Binder substitutions against a CMP/dCMP-type deaminase

A tryptophan on a helix marks the site, with a β-strand and several charged side chains nearby. The target is a CMP/dCMP-type deaminase domain-containing protein from Actinomycetota, and the design is a 69-residue minibinder.

Target sequence: MRDVQRTTDWDEYFLNIARETARRSNCTRRQHGAVIVKNRRIRSTGYNGAPSGHPHCDEGACPRASSEAASGWGHDNCIAIHAEANAILYSAPEEREGASIYITGVPCFGCAKFIANSGIGEVVATGATYDDWDRVRRFLLDCDVRVRLL

Starting binder: GEITDNLIMEIIAKLRKKGIFVSVSENLKGKKPYLRIRRPGEDEFEERSYDYEKGHEEIYAALQEILNS

Folding the sequences together gives this model.
């Protein structure tokens, strides 16, 4: 009998790695992971978190005050970089050209713009959507980025 | 529309828990929406293509049928 059950599906394998990557996130509200894959090899990983050099979100750096109490940043005080954005930032352009990005959620519009211009050819998404997702999905498709739902 | 990507992903998750590996793909340029299915013990994916205009509804119905079979 095997010690570890074999993962026989490539999509499940990479999605599970994205989920494990999410476990590194220092965000107290949402933990997300992303994995860039080309020719069945991982080219980059990313999780959401504060920018490098900034105190971590779980170390009191996350704005706990309302937008009214927080200085300087309007109504969106989250400083975290999204998992898919980090995966793109830490990938080489040649390695991500035509690649698939596996995400433990669906991308927001801001990240979709980065994906569309990064050379990535496919988003593989799972998890819950949000109200504006249909527009973001259409934007990706219009940019010739394929969207696969798992 | 009535059939959202969230509903589709919910059924896919249930199927994957049963070892039925499914993905739904859509590319507005040059491809019809399609469904890929691989059941336990199978080596190859089955592919099913659907009409562009009703793809989500037909895909959701197909997924429900597979889940209930």

All structures and binding effects here come from computation, not experiment. Each trial makes substitutions in the baseline, the best binder so far, which at first is the starting design.

Trial 1. On the binder's first helix, Asn6 hydrogen-bonds to the backbone of target Thr129, and Arg16 forms salt bridges with target Asp9 and Glu12. Is N6R+R16N a good idea or a bad one? Result: A bad idea; predicted binding drops sharply. No reliable complex emerges. Losing the arginine beside the acids is a plausible cause, but either substitution could be responsible.

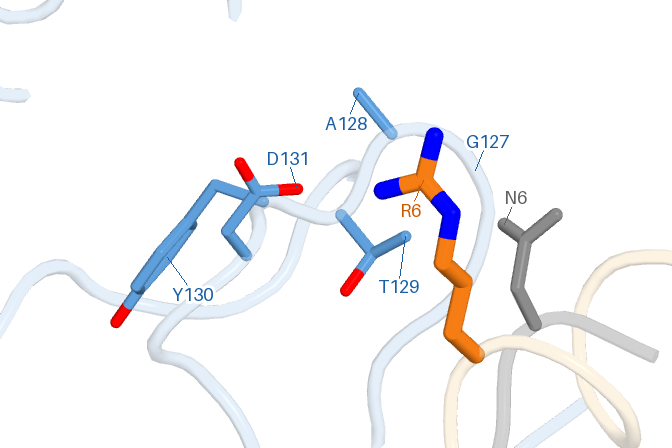
N6R near target Thr129 and Asp131, with the old side chain gray, the new one orange and target residues blue. Each close-up shows one of several predicted models, with close polar atoms joined by dashes; the text counts only contacts that most of the models share.

Trial 2. Binder Ile12 rests on target Leu150, Val24 in the first strand pairs its backbone with target Leu149, and loop residue Lys29 forms a salt bridge with target Asp144. Briefly, how does I12Y+V24E+K29H affect binding? Result: It greatly impairs predicted binding. The binder finds no convincing placement. A charge beside a nonpolar leucine may be costly, though the substitutions cannot be separated.

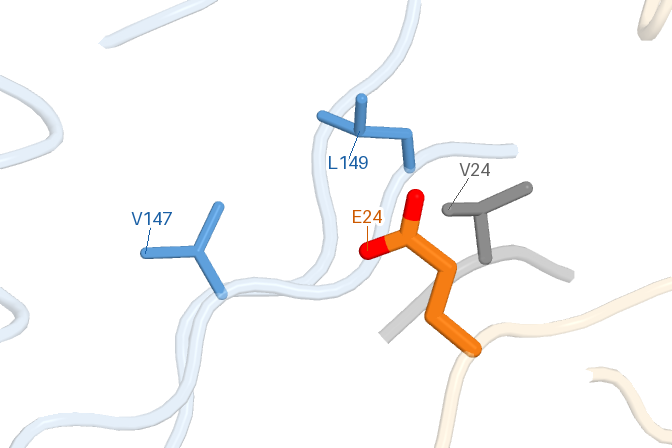
V24E, laid onto the baseline's pose, beside target Val147 and Leu149.

Trial 3. Binder Asp5, on the first helix, hydrogen-bonds to target Trp133 and pairs with Arg137, close to the like-charged Asp134. Binder Glu26, on the first strand, also pairs with target Arg137 and bonds to the Val147 backbone. What verdict does D5I+E26D earn? Result: Neutral; predicted binding is about flat, and the baseline stays. Ile5 lies against target Trp133, Arg137 and Leu149, while Asp26 keeps the salt bridge and backbone bond. Nonpolar contact may offset the lost polar bonds.

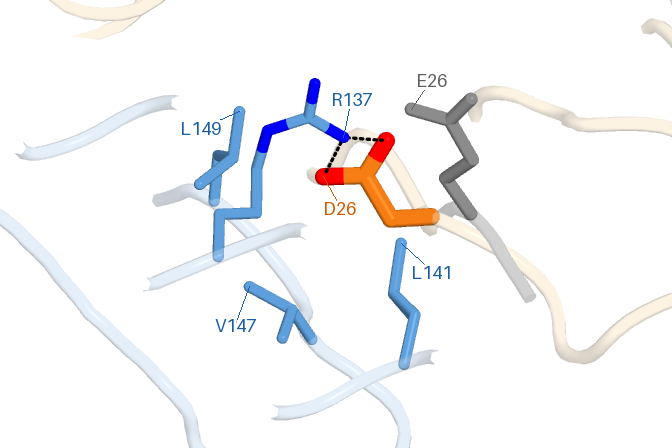
E26D with target Arg137, Leu141, Val147 and Leu149.

Trial 4. Binder Asn6 bonds to the backbone of target Thr129. Binder Arg38, on the second strand, bonds to the backbone of target Thr8 and pairs with Asp9. What does N6F+R38I do to binding? Result: It severely weakens predicted binding. The model gives no dependable pose. Neither new side chain can hydrogen-bond, which may explain the loss.

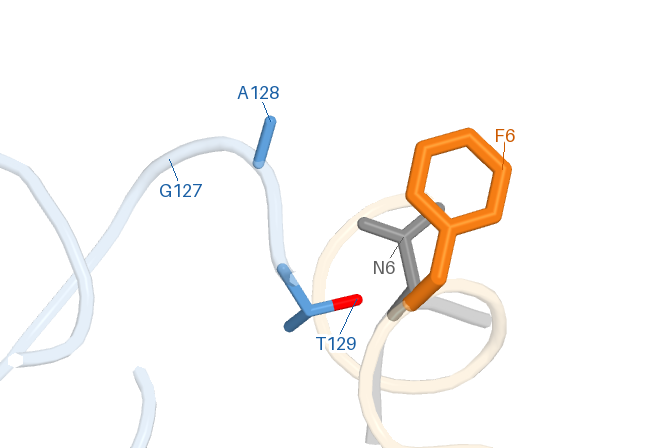
N6F beside target Gly127, Ala128 and Thr129.

Trial 5. Binder Asn27, in a loop, only grazes target Leu141. Does the N27Y variant bind more tightly or more loosely than the baseline? Result: More tightly, by prediction, and it becomes the baseline. Tyr27 also just grazes that leucine, so the contacts do not explain the gain.

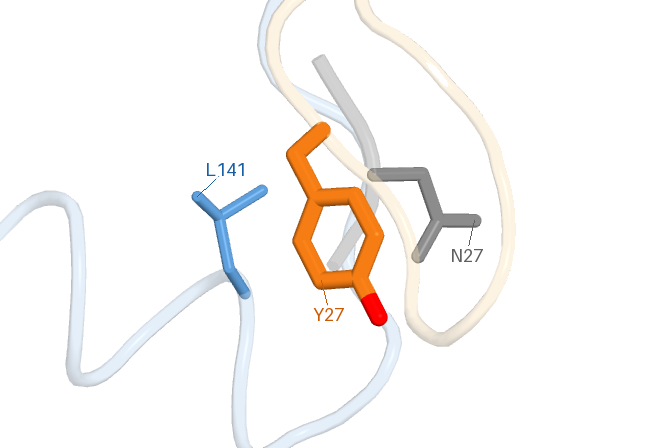
N27Y near target Leu141.

Trial 6. Binder Met9, on the first helix, sits against target Thr126 and Leu149. Does M9F improve affinity? Result: No, predicted affinity drops. Phe9 keeps those neighbours and also reaches target Val106, Ala125, Gly127 and Thr129. The rigid ring may crowd this spot, so touching more need not mean fitting better.

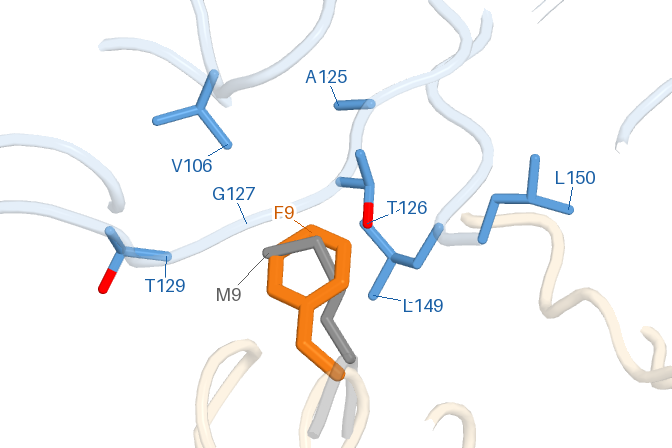
M9F among target Val106, Thr126, Thr129 and Leu149.

Trial 7. Binder Glu2 has no lasting target contact, Met9 meets target Thr126 and Leu149, and binder Val22 brushes target Leu149 and Leu150. Is E2P+M9L+V22A a good idea or a bad one? Result: A good idea; predicted affinity rises, and all three are carried forward. Leu9 keeps methionine's partners, while Pro2 and Ala22 remain peripheral. Binder Arg16 gives up target Asp9 and settles against Glu12. Leucine may fill the same space with less flexibility, but its share of the gain is unknown.

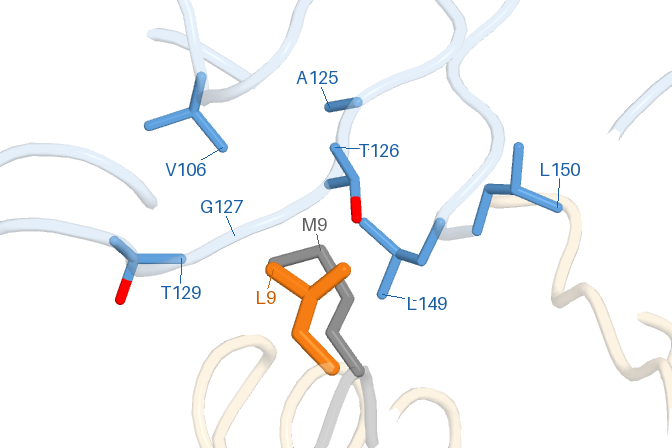
M9L with target Thr126 and Leu149.

Trial 8. Binder Leu9 contacts target Thr126 and Leu149. Binder Tyr27 skims target Leu141 and Arg146, and His56, on the binder's second helix, skims target Arg137. In short, what is the effect of L9F+Y27A+H56Y? Result: It impairs predicted binding. Phe9 again spreads to target Val106, Ala125 and Gly127, while Ala27 and Tyr56 hardly engage. Both the ring at position 9 and the removal of Tyr27 are suspects, given trials 5 and 6.

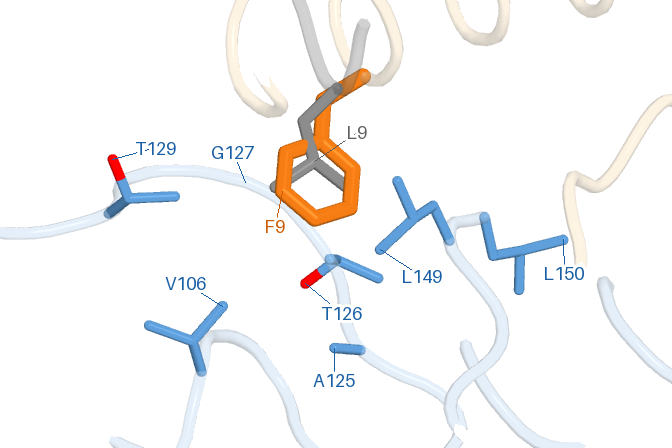
L9F among target Val106, Ala125, Thr126 and Leu149.

Trial 9. Binder Leu9 lies on target Thr126 and Leu149, while Tyr52, in a binder loop, makes no steady contact. What is the verdict on L9V+Y52F? Result: Strongly unfavourable; predicted binding goes far down. No trustworthy pose remains. Valine may be too short here, although an indirect effect of Phe52 cannot be excluded.

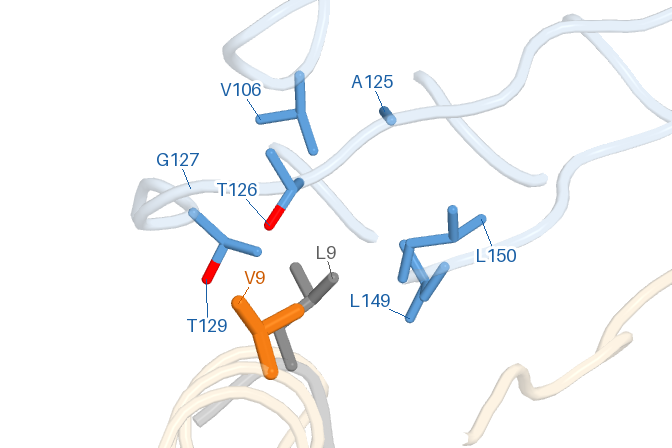
L9V near target Thr126 and Leu149.

Trial 10. Binder Arg16 pairs with target Glu12 and bonds to the Leu150 backbone, near the like-charged Arg19. Binder Val24 makes its backbone bond to target Leu149. How does R16F+V24E change binding? Result: Predicted binding is heavily impaired. The complex cannot be modelled with confidence. Phenylalanine cannot form the salt bridge, and glutamate again brings charge to a nonpolar patch; either could suffice.

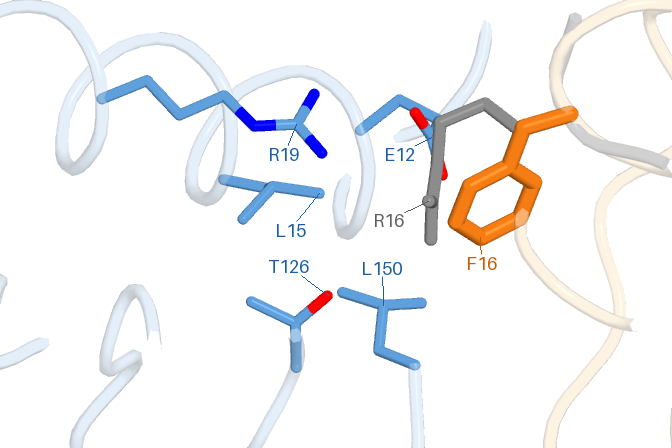
R16F, laid onto the baseline's pose, near target Glu12, Arg19 and Leu150.

Trial 11. Binder Asn6 hydrogen-bonds to target Thr129, and Phe21, on the binder's first strand, leans on target Asp9 and Glu12. Is binding tighter or looser with N6Q+F21L? Result: Tighter in the prediction, and both substitutions join the baseline. Gln6 retains the Thr129 bonds and reaches target Ala128, while Leu21 keeps the ring's partners. The longer amide may suit this target loop, but neither change is tested alone.

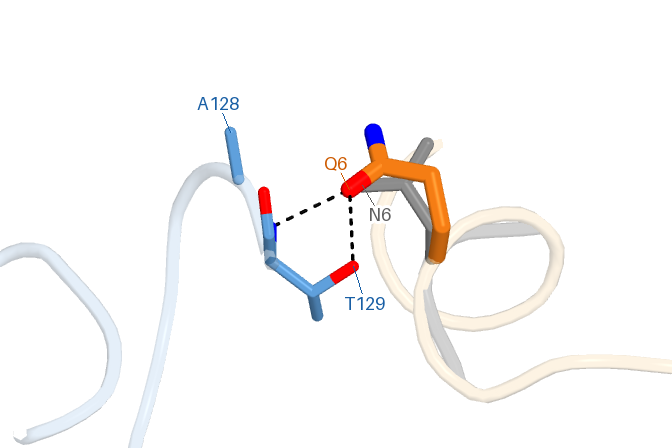
N6Q with target Ala128 and Thr129.

Trial 12. Binder Leu9 still occupies the space by target Thr126 and Leu149. Does L9V alone improve affinity? Result: No, predicted affinity falls steeply. Val9 touches target Gly127 and Leu149 but loses Thr126, and binder Ile8 and Ile12 lose Leu149. The short, β-branched side chain probably underfills the spot and unsettles the helix. It could account for trial 9 by itself.

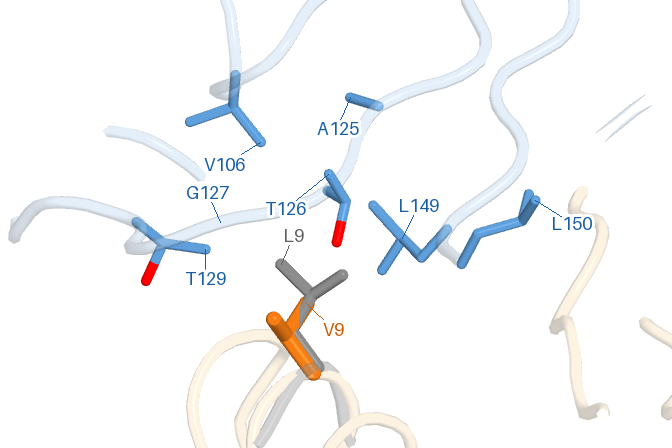
L9V with target Thr126, Gly127 and Leu149.

Trial 13. Binder Lys17, on the first helix, and Gly55, on the second, have no lasting contact with the target. Is K17A+G55A a good idea or a bad one? Result: A good idea; computed affinity rises, and both are kept. Neither alanine engages the target, though binder Leu28 gains contact with target Asp142. Alanine favours helices far more than glycine does, so a steadier fold is one possible explanation.

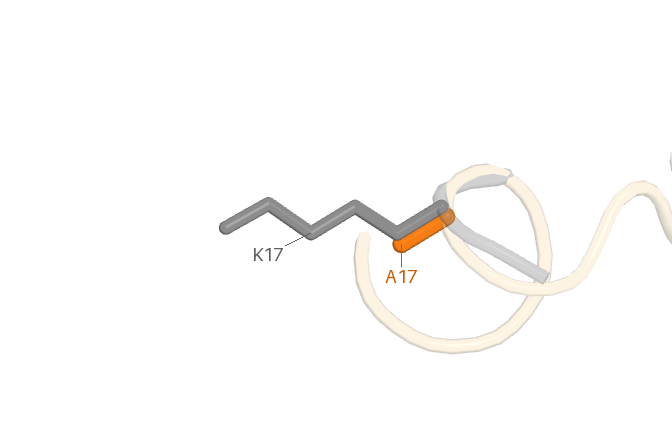
K17A, with no target residue close enough to be drawn.

Trial 14. Binder Asp5 bonds to target Trp133 and pairs with Arg137, while Phe45, in a binder loop, rests on target Asp9. Briefly, what does D5Y+F45L do? Result: It greatly reduces predicted binding. Tyr5 lies against target Trp133, Arg137 and Leu149, with a hydrogen bond replacing the salt bridge. Leu45 loses contact, and binder Leu9 leaves target Thr126. Since isoleucine is tolerated at position 5 in trial 3, tyrosine's bulk or the loss of Phe45 seems likelier than charge alone.

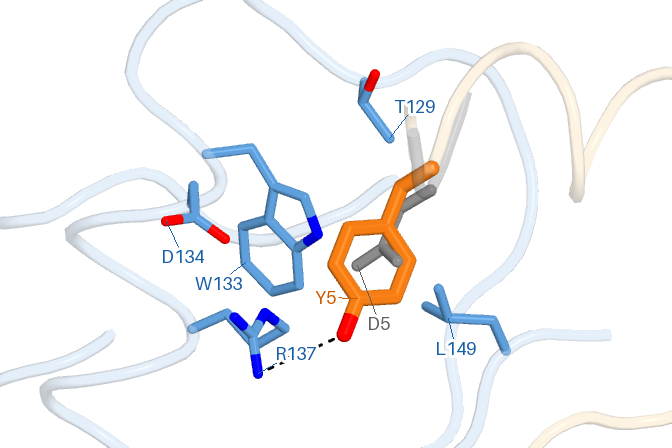
D5Y with target Trp133, Asp134, Arg137 and Leu149.

Trial 15. Binder Gln6 hydrogen-bonds to target Thr129, and binder Arg16 pairs with target Glu12. What verdict fits Q6R+R16Q? Result: Very unfavourable; predicted binding plunges. Arg6 gains a salt bridge to target Asp131 but loses the Thr129 bonds, and Gln16 merely brushes target Leu150. As in trial 1, moving the positive charge along the helix appears a poor trade.

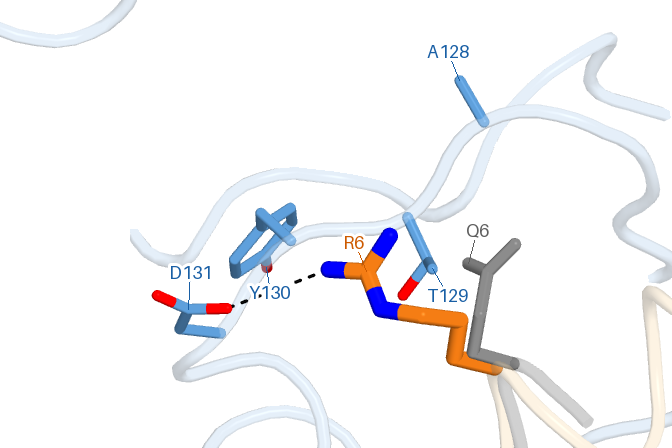
Q6R with target Thr129 and Asp131.

Trial 16. Binder Arg16 holds its salt bridge to target Glu12, and Ser25, on the binder's first strand, lightly touches target Val147 and Arg148. What effect does R16A+S25A have? Result: It weakens predicted binding by a wide margin. Ala16 loses the target, while Ala25 settles against target Arg148. With so little contact to lose at position 25, the missing arginine is the likelier cause.

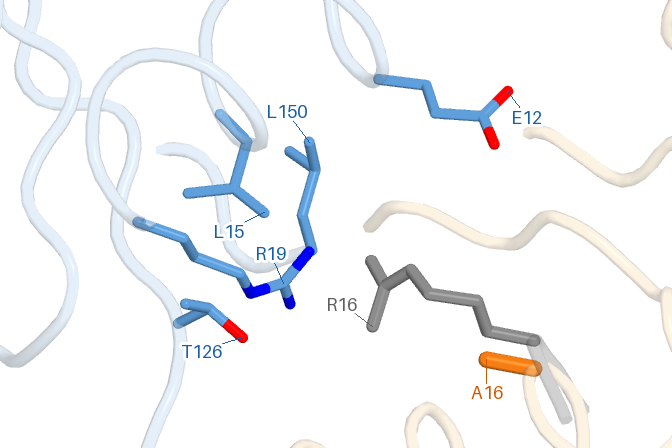
R16A near target Glu12, Arg19 and Leu150.

Trial 17. Binder Arg16 pairs with target Glu12, and binder Val24 bonds through its backbone to target Leu149. Does R16H+V24I bind more tightly or more loosely? Result: More loosely, according to the prediction. His16 touches target Leu150 but makes no salt bridge. Ile24 keeps the backbone bond and adds side-chain contact with Leu149. These contacts may cushion the loss, which is smaller than in the other trials replacing Arg16.

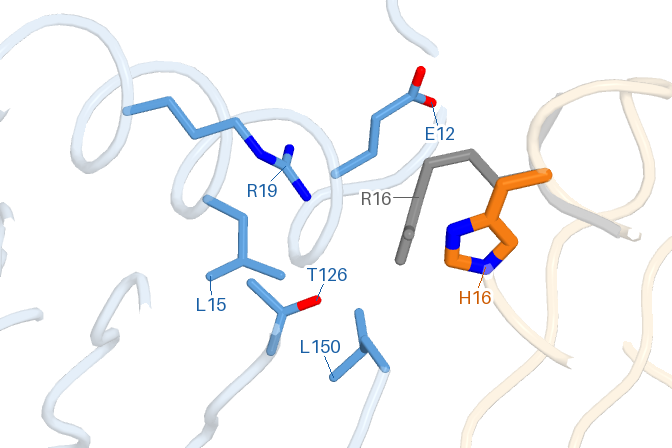
R16H near target Glu12 and Leu150.

Trial 18. Binder Glu26 pairs with target Arg137, touches Leu149 and bonds to the Val147 backbone, while binder Tyr52 stays clear of the target. Does E26K+Y52F improve affinity? Result: No, predicted affinity drops a long way. Lys26 keeps the backbone bond and Leu149 contact but loses Arg137, and Phe52 remains uninvolved. Reversing the charge beside an arginine is the probable cause, consistent with aspartate being tolerated in trial 3, though Y52F is never tested alone.

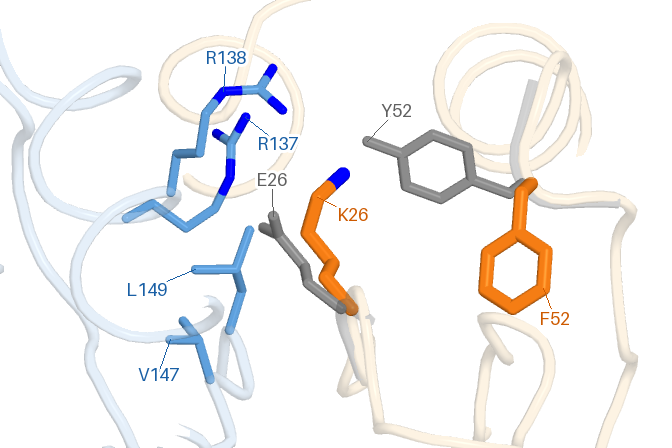
E26K+Y52F, with target Arg137, Arg138, Val147 and Leu149.

Trial 19. Binder Ile12, on the first helix, nestles against target Leu149 and Leu150. Is I12L a good idea or a bad one? Result: A bad idea; predicted binding drops. Leu12 touches the same leucines, but binder Arg16 sits less closely on target Glu12, and binder Leu28 leaves target Leu141 and Asp142. The different branching may shift how the binder sits.

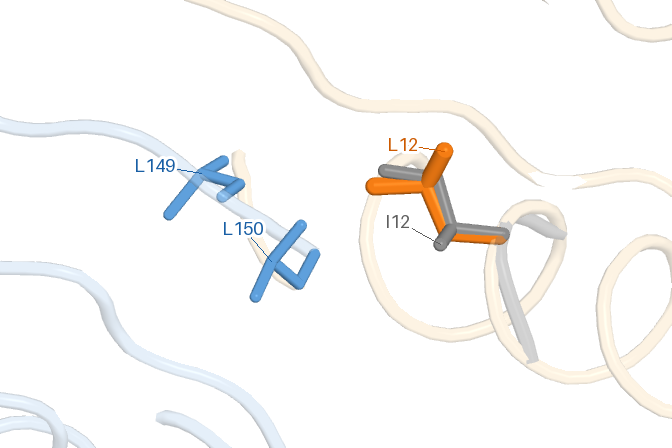
I12L with target Leu149 and Leu150.

The best design is that of trial 13, carrying E2P+N6Q+M9L+K17A+F21L+V22A+N27Y+G55A. It is predicted to bind far better than the starting design, with a confidently modelled interface.

Final binder: GPITDQLILEIIAKLRAKGILASVSEYLKGKKPYLRIRRPGEDEFEERSYDYEKAHEEIYAALQEILNS

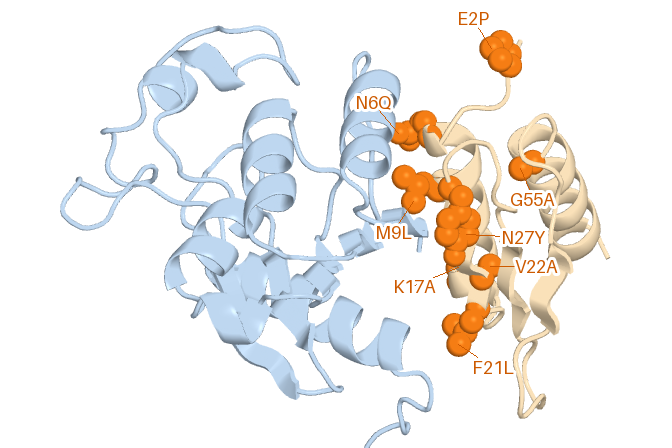
The final complex, with the target pale blue, the binder pale orange and side chains that differ from the start as orange spheres.

The predictions favour a binder that covers target Leu149 and Leu150 with aliphatic helix residues at positions 8, 9 and 12, while positions 24 and 26 pair their backbones with the target strand at Leu149 and Val147. Shape matters. Leucine or methionine suits position 9, where phenylalanine fares worse and valine far worse, and isoleucine is preferred to leucine at position 12.

Around this core, the predictions favour arginine at binder position 16 facing target Glu12, an acid at 26 facing target Arg137, and an amide at 6 for target Thr129. These preferences rest on combined substitutions and are less certain. Position 5, beside target Trp133, appears to accept aspartate or isoleucine. Tyr27 and the alanine pair at 17 and 55 help predicted binding despite little or no direct contact.

The models argue against removing Arg16, reversing the charge at position 26, placing an acid at 24, or putting large aromatic rings at 5, 6 or 9. Added contacts alone are no assurance of better predicted binding.